Engineer: Which part of the target, a SLAP domain-containing protein from Heyndrickxia, does this minibinder cover?

Analyst: It covers a surface where helices and loops meet several strands, with tryptophans and aliphatic side chains bordered by charged residues. The structures are computed, and every effect comes from a model's rating of the interface, with nothing measured.

Engineer: Here is the target sequence: MQNLQFERAWDKTISEKDRERINNVFLKTNSSTNRGIQFTPLWQAVNHKSELLVTTLIQNFSEQTLIFNNRKLLYFKNNKLIAEHIFSIPNLLVERNTSIPWTFIFPVNSVLQQADLLNGYIEMDEKNN

The starting binder, 63 residues long, is: SEKEKFEKGLKELDKLAEEVAKYPNVEEGLISALALPYARLAETGKYDKESAKKILEFLKSQQ

How do they fit together?

Analyst: The binder's second helix lies across the target's Trp10, Trp43, Leu53, Trp102 and Thr103. Its third helix meets the target from Arg8 to Ile14, and its first reaches His48. Each round is compared with the parent, meaning the best design so far.

Engineer: What does Leu59→Ile do, in the binder's third helix?

Analyst: It gives a better predicted binder and becomes the parent. Neither side chain has a steady contact with the target. Elsewhere, the binder's Leu36 loses touch with target Asp18, and its Tyr38 loses a hydrogen bond to His48, so the contacts do not explain the gain.

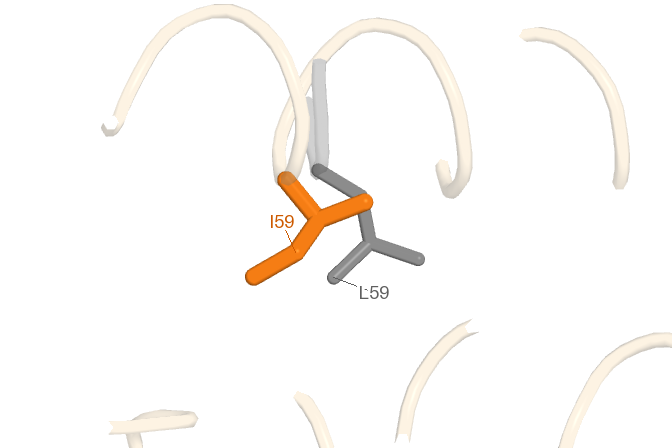
Leu59→Ile has no target residue near enough to draw; in the close-ups, the old side chain is gray, the new one orange and target residues blue. Here and below, any dashes link polar atoms that lie close in one sampled model; the discussion ignores those that don't recur across predictions.

Engineer: And Ser32→Gln, in the second helix?

Analyst: That is predicted to weaken binding greatly. The binder's serine nestles against the target's Trp10 and Trp102, hydrogen-bonds to Trp10, and uses both its side chain and its backbone to bond with Thr103. Glutamine keeps the Thr103 bonds but loses the one to Trp10, and the binder's Leu30 comes away from target Ala9. The longer side chain probably fits this confined spot badly.

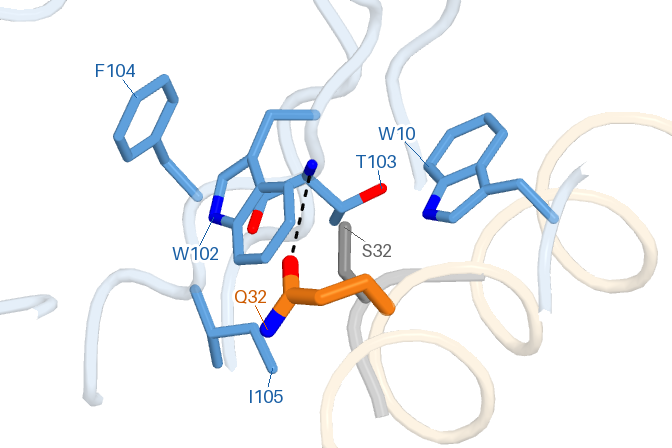
Ser32→Gln is shown with target Trp10, Trp102, Thr103, Phe104 and Ile105.

Engineer: Further along that helix, how does Glu43→Gln fare?

Analyst: The predicted effect is negative. The binder's glutamate forms a salt bridge with the target's Arg21, whereas glutamine only grazes Arg21 and Trp43. The two side chains are similar in size, so the missing charge is the likely cause.

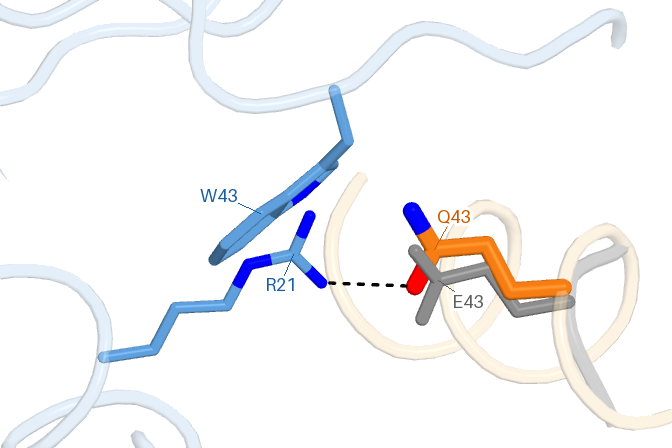
Glu43→Gln appears beside target Arg21 and Trp43.

Engineer: What about Ser32→Asp?

Analyst: It is a much poorer predicted binder. Aspartate keeps the hydrogen bond to target Trp10 and adds one to Trp102, but its backbone no longer bonds to Thr103. The binder's Gly29 also loses its backbone bond to Trp10, and Leu30 leaves Ala9. Bonding to Trp10 is evidently not enough. Both aspartate and glutamine outsize serine, which suggests crowding, and burying a charge may add to the cost here.

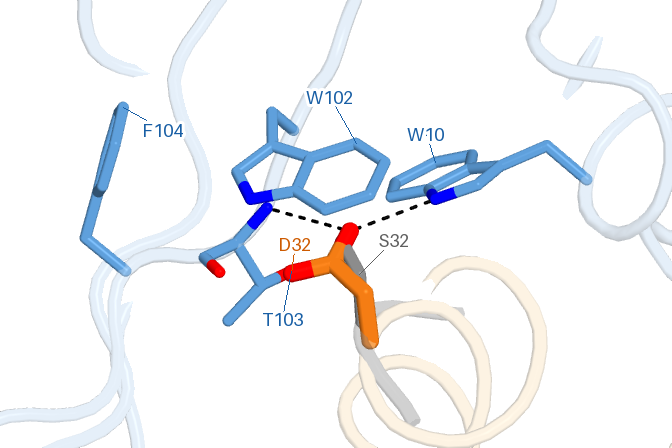
Ser32→Asp is drawn among target Trp10, Trp102, Thr103 and Phe104.

Engineer: Suppose Asn25→Lys, in the loop before the second helix, comes together with Ser32→Gln.

Analyst: The pair is predicted to weaken binding. Binder position 25 makes no lasting contact with either side chain. Gln32 leaves the target's Trp10, touches Ile105 and keeps only its backbone bond to Thr103, while the binder's Gly29 and Leu30 lose their contacts with Trp10 and Ala9. The setback is smaller than with glutamine alone, so lysine may offset some of it, though not through any direct contact.

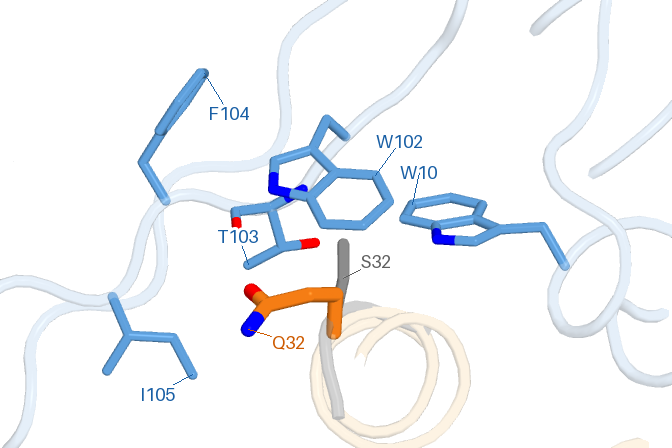
Ser32→Gln is seen with target Trp10, Trp102, Thr103, Phe104 and Ile105.

Engineer: Does Ser51→Gln, in the third helix, make a difference?

Analyst: Predicted binding is essentially unchanged, so the parent stays. Serine brushes the target's Thr13 and Ser15, and glutamine extends that faint contact to Ile14 and Asp18. This position seems to have room for a longer side chain without gaining a useful grip from it.

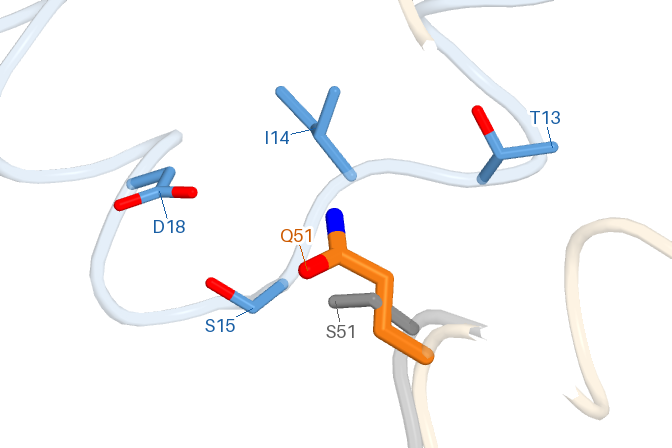
Ser51→Gln is shown near target Thr13, Ile14, Ser15 and Asp18.

Engineer: How about Glu27→Ile in the loop, with Gln62→Glu near the binder's end?

Analyst: The predicted effect is neutral, and neither is kept. Glu27 has a salt bridge with the target's Arg8 but also sits near the like charge of Glu7, and isoleucine gives up both. Meanwhile, binder position 62 turns its hydrogen bond with Arg8 into a salt bridge. The arginine changes partners, so the effects may cancel, or both may simply be small.

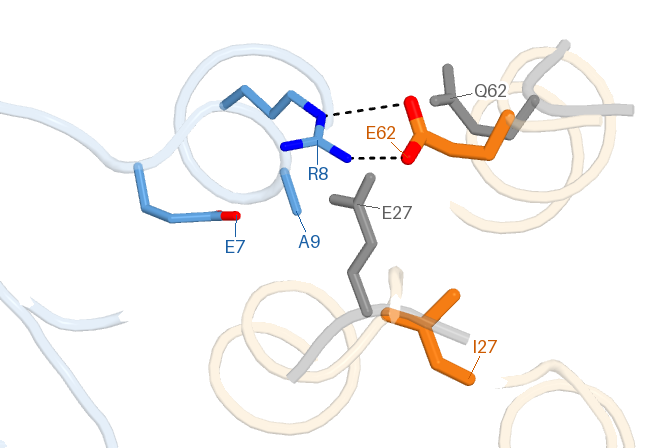
Glu27→Ile and Gln62→Glu appear with target Glu7, Arg8 and Ala9.

Engineer: What happens with Leu36→Arg in the second helix and Ile55→Val in the third?

Analyst: Together they make a far poorer predicted binder. Leucine fills the space among the target's Trp10, Ile14 and Trp43, and arginine holds on to only Trp43. The binder's Gly29 and Ser32 also lose some of their contact with Trp10. Valine still touches Thr13, as isoleucine does. A charge in that hydrophobic patch is the likelier culprit, although the replacements are not separated.

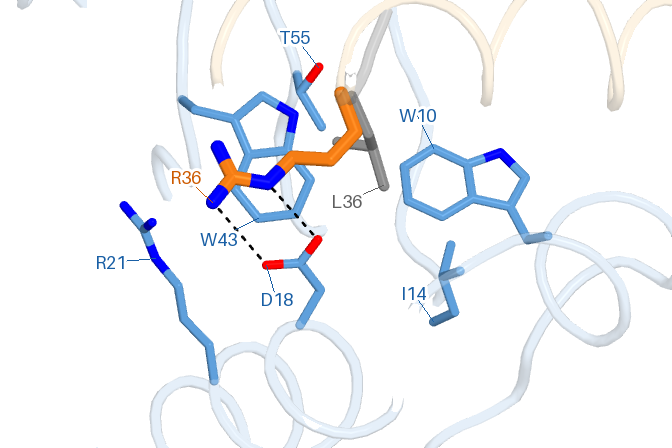
Leu36→Arg is drawn with target Trp10, Ile14, Asp18, Arg21, Trp43 and Thr55.

Engineer: And Ala39→Met with Lys54→Ser, in those same two helices?

Analyst: The predicted effect is strongly negative. Alanine rests against the target's Trp43, and methionine spreads further, to Gln44, Ala45 and Leu53. Serine keeps the lysine's contact with Thr13, but the binder's Gly29 loses its bond to Trp10. Methionine may wedge the helix out of place, though the loss of lysine could matter too. Touching more residues need not mean a better fit.

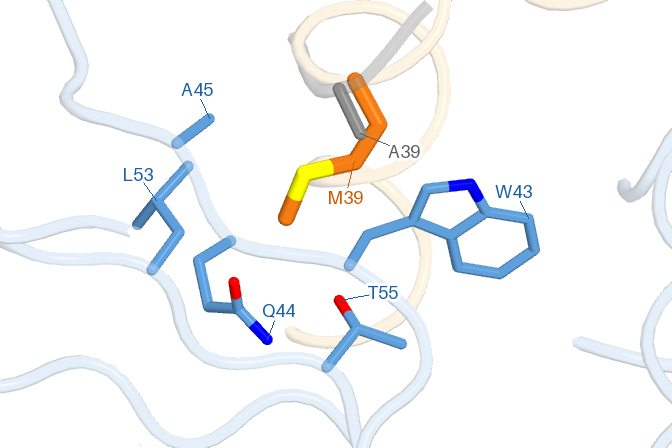
Ala39→Met is shown against target Trp43, Gln44, Ala45, Leu53 and Thr55.

Engineer: What comes of Asp14→Asn in the first helix, plus Phe58→Leu in the third?

Analyst: This round is predicted to weaken binding. The phenylalanine ring covers the target's Arg8, Ala9, Lys12 and Thr13, while leucine reaches only Lys12. Asparagine stays against His48 without the hydrogen bond that aspartate makes in the parent, and the binder's Gly29 again loses its bond to Trp10. Giving up the broad ring is a plausible cause, but either replacement could contribute.

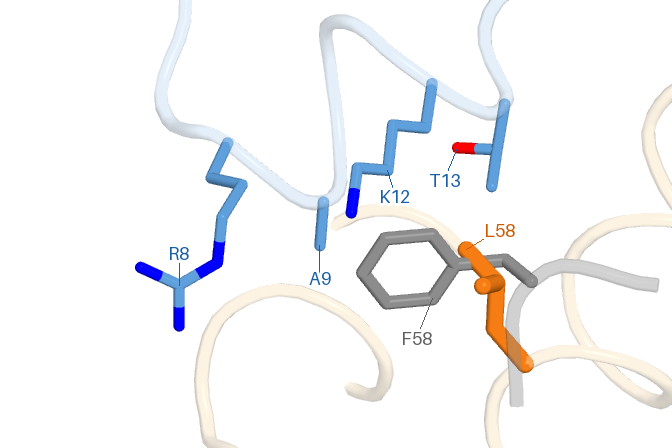
Phe58→Leu appears beside target Arg8, Ala9, Lys12 and Thr13.

Engineer: How does Ser32→Gln do alongside Tyr38→Arg, also in the second helix?

Analyst: The result is a much poorer predicted binder. Gln32 still touches the target's Trp10, Trp102 and Thr103, but makes none of the serine's hydrogen bonds. Arginine lies against Asn47 and Leu53 just as tyrosine does. Glutamine alone already brings a large loss, so this says little about binder position 38.

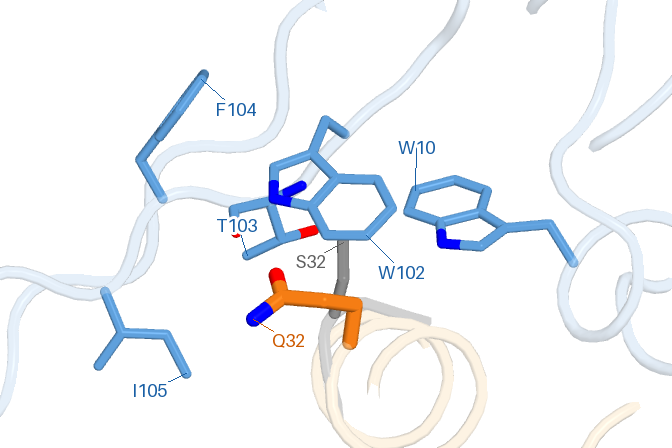
Ser32→Gln is pictured with target Trp10, Trp102, Thr103, Phe104 and Ile105.

Engineer: And Glu27→Gln by itself?

Analyst: Binding is predicted to stay about the same, and the parent is retained. Glutamine only skims the target's Glu7 and Arg8, removing both the repulsion and the salt bridge. Those may roughly balance, which would explain why this charge seems dispensable while that of the binder's Glu43 does not.

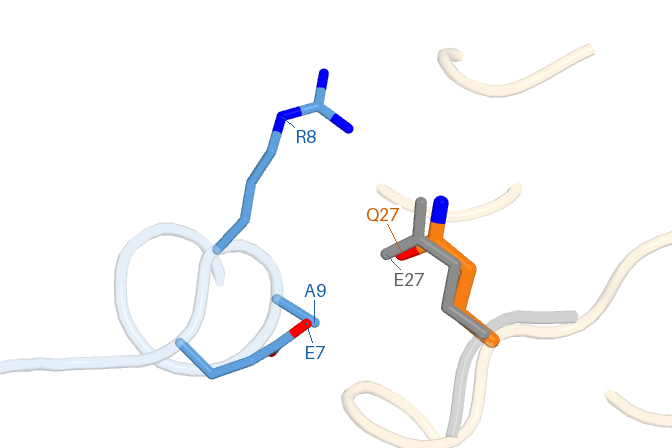
Glu27→Gln is shown near target Glu7, Arg8 and Ala9.

Engineer: What about Asp14→Ser combined with Asn25→Lys?

Analyst: They are predicted to strengthen binding, and both join Ile59 in the new parent. Serine remains against the target's His48 without the aspartate's hydrogen bond, and Lys25 has no steady partner. Elsewhere, the binder's Tyr38 regains its bond to His48, and Leu36 its contact with Asp18. Those also return with the neutral Glu27→Gln, so they hardly explain the gain, and neither replacement can take the credit alone.

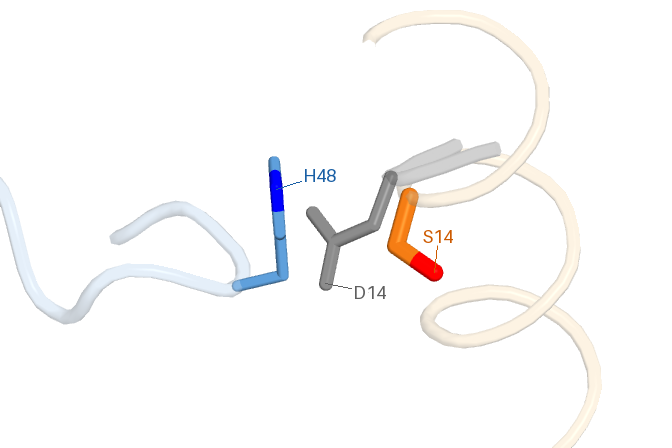
Asp14→Ser is drawn next to target His48.

Engineer: On that parent, what do Ile31→Arg and its neighbor Ser32→Gln do?

Analyst: Their predicted effect is heavily negative. Isoleucine and arginine both make only glancing contact with the target's Ile105. Gln32 loses Trp10 entirely, along with the side-chain bond to the Thr103 backbone, and the binder's Leu36 slips from Asp18. This resembles the earlier trouble with glutamine, leaving arginine's share unknown.

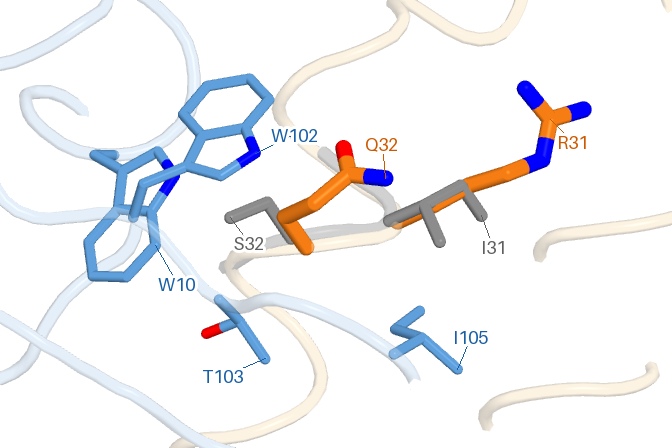
Ser32→Gln and Ile31→Arg appear with target Trp10, Trp102, Thr103 and Ile105.

Engineer: What if Ser32→Gln is paired with Ser51→Gln?

Analyst: That is predicted to weaken binding sharply. Gln32 again loses the target's Trp10 and keeps only its backbone bond to Thr103, while Gln51 lightly touches Thr13, Ile14, Ser15 and Asp18. Since Ser51→Gln alone is neutral on the earlier parent, binder position 32 probably accounts for the loss.

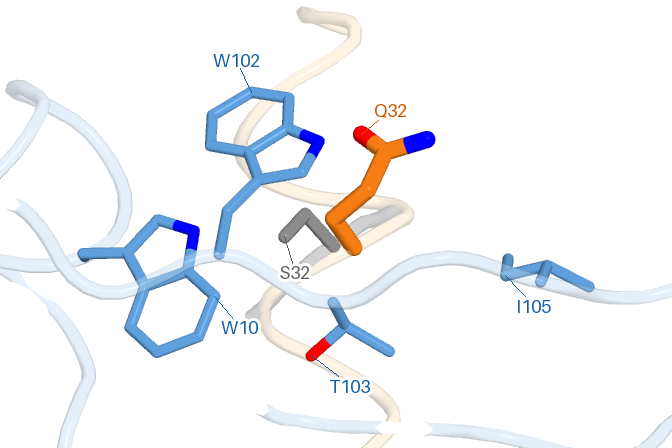
Ser32→Gln is seen among target Trp10, Trp102, Thr103 and Ile105.

Engineer: And Ser32→Gln with Arg40→His, in the same helix?

Analyst: It is a poorer predicted binder. Gln32 once more gives up the target's Trp10 and the side-chain bond to Thr103. Arg40 has a salt bridge with Asp18 and a hydrogen bond to Ser15, but lies against the positively charged Lys17. Histidine instead hydrogen-bonds to Asp18 and touches Trp43. Escaping Lys17 might soften the loss, but histidine is never seen on its own.

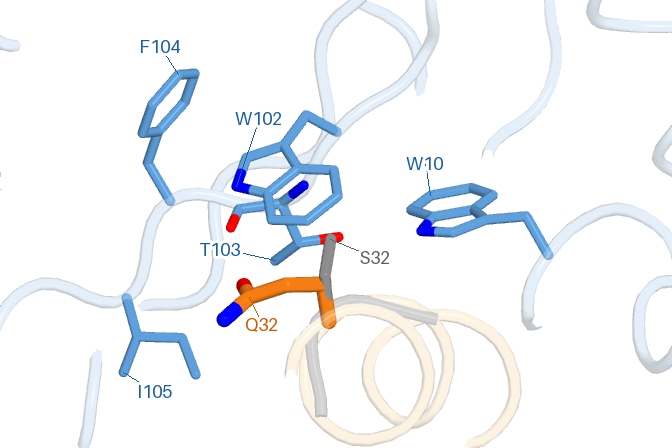
Ser32→Gln is displayed with target Trp10, Trp102, Thr103, Phe104 and Ile105.

Engineer: Which design comes out best overall?

Analyst: The one carrying Asp14→Ser, Asn25→Lys and Leu59→Ile. It is a far better predicted binder than the start, with a confidently modelled interface. Its sequence is: SEKEKFEKGLKELSKLAEEVAKYPKVEEGLISALALPYARLAETGKYDKESAKKILEFIKSQQ

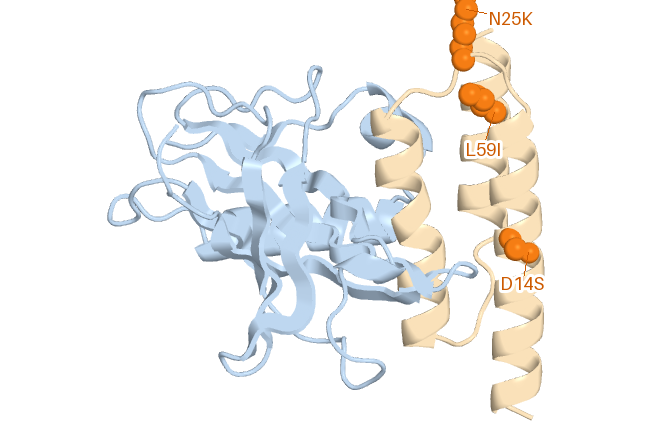
The whole final complex is shown with the target pale blue, the binder pale orange and the side chains that differ from the start as orange spheres.

Engineer: So what does this target want from a binder?

Analyst: The predictions favor a closely seated second helix. The clearest preferences are a small serine at binder position 32, bonding to the target's Trp10 and Thr103, and a negative charge at binder position 43, facing Arg21. Paired replacements suggest, less firmly, hydrophobic Leu36 among the target's Trp10, Ile14 and Trp43, small Ala39 against Trp43, and aromatic Phe58 over Arg8, Ala9, Lys12 and Thr13.

Binder positions 27 and 51 look tolerant. Ser14, Lys25 and Ile59 are worth keeping, though their contacts do not explain the predicted gains. Above all, the predictions disfavor glutamine or aspartate at binder position 32 and the loss of the charge at 43, and they advise caution over a charge at 36, bulk at 39 or a smaller side chain at 58.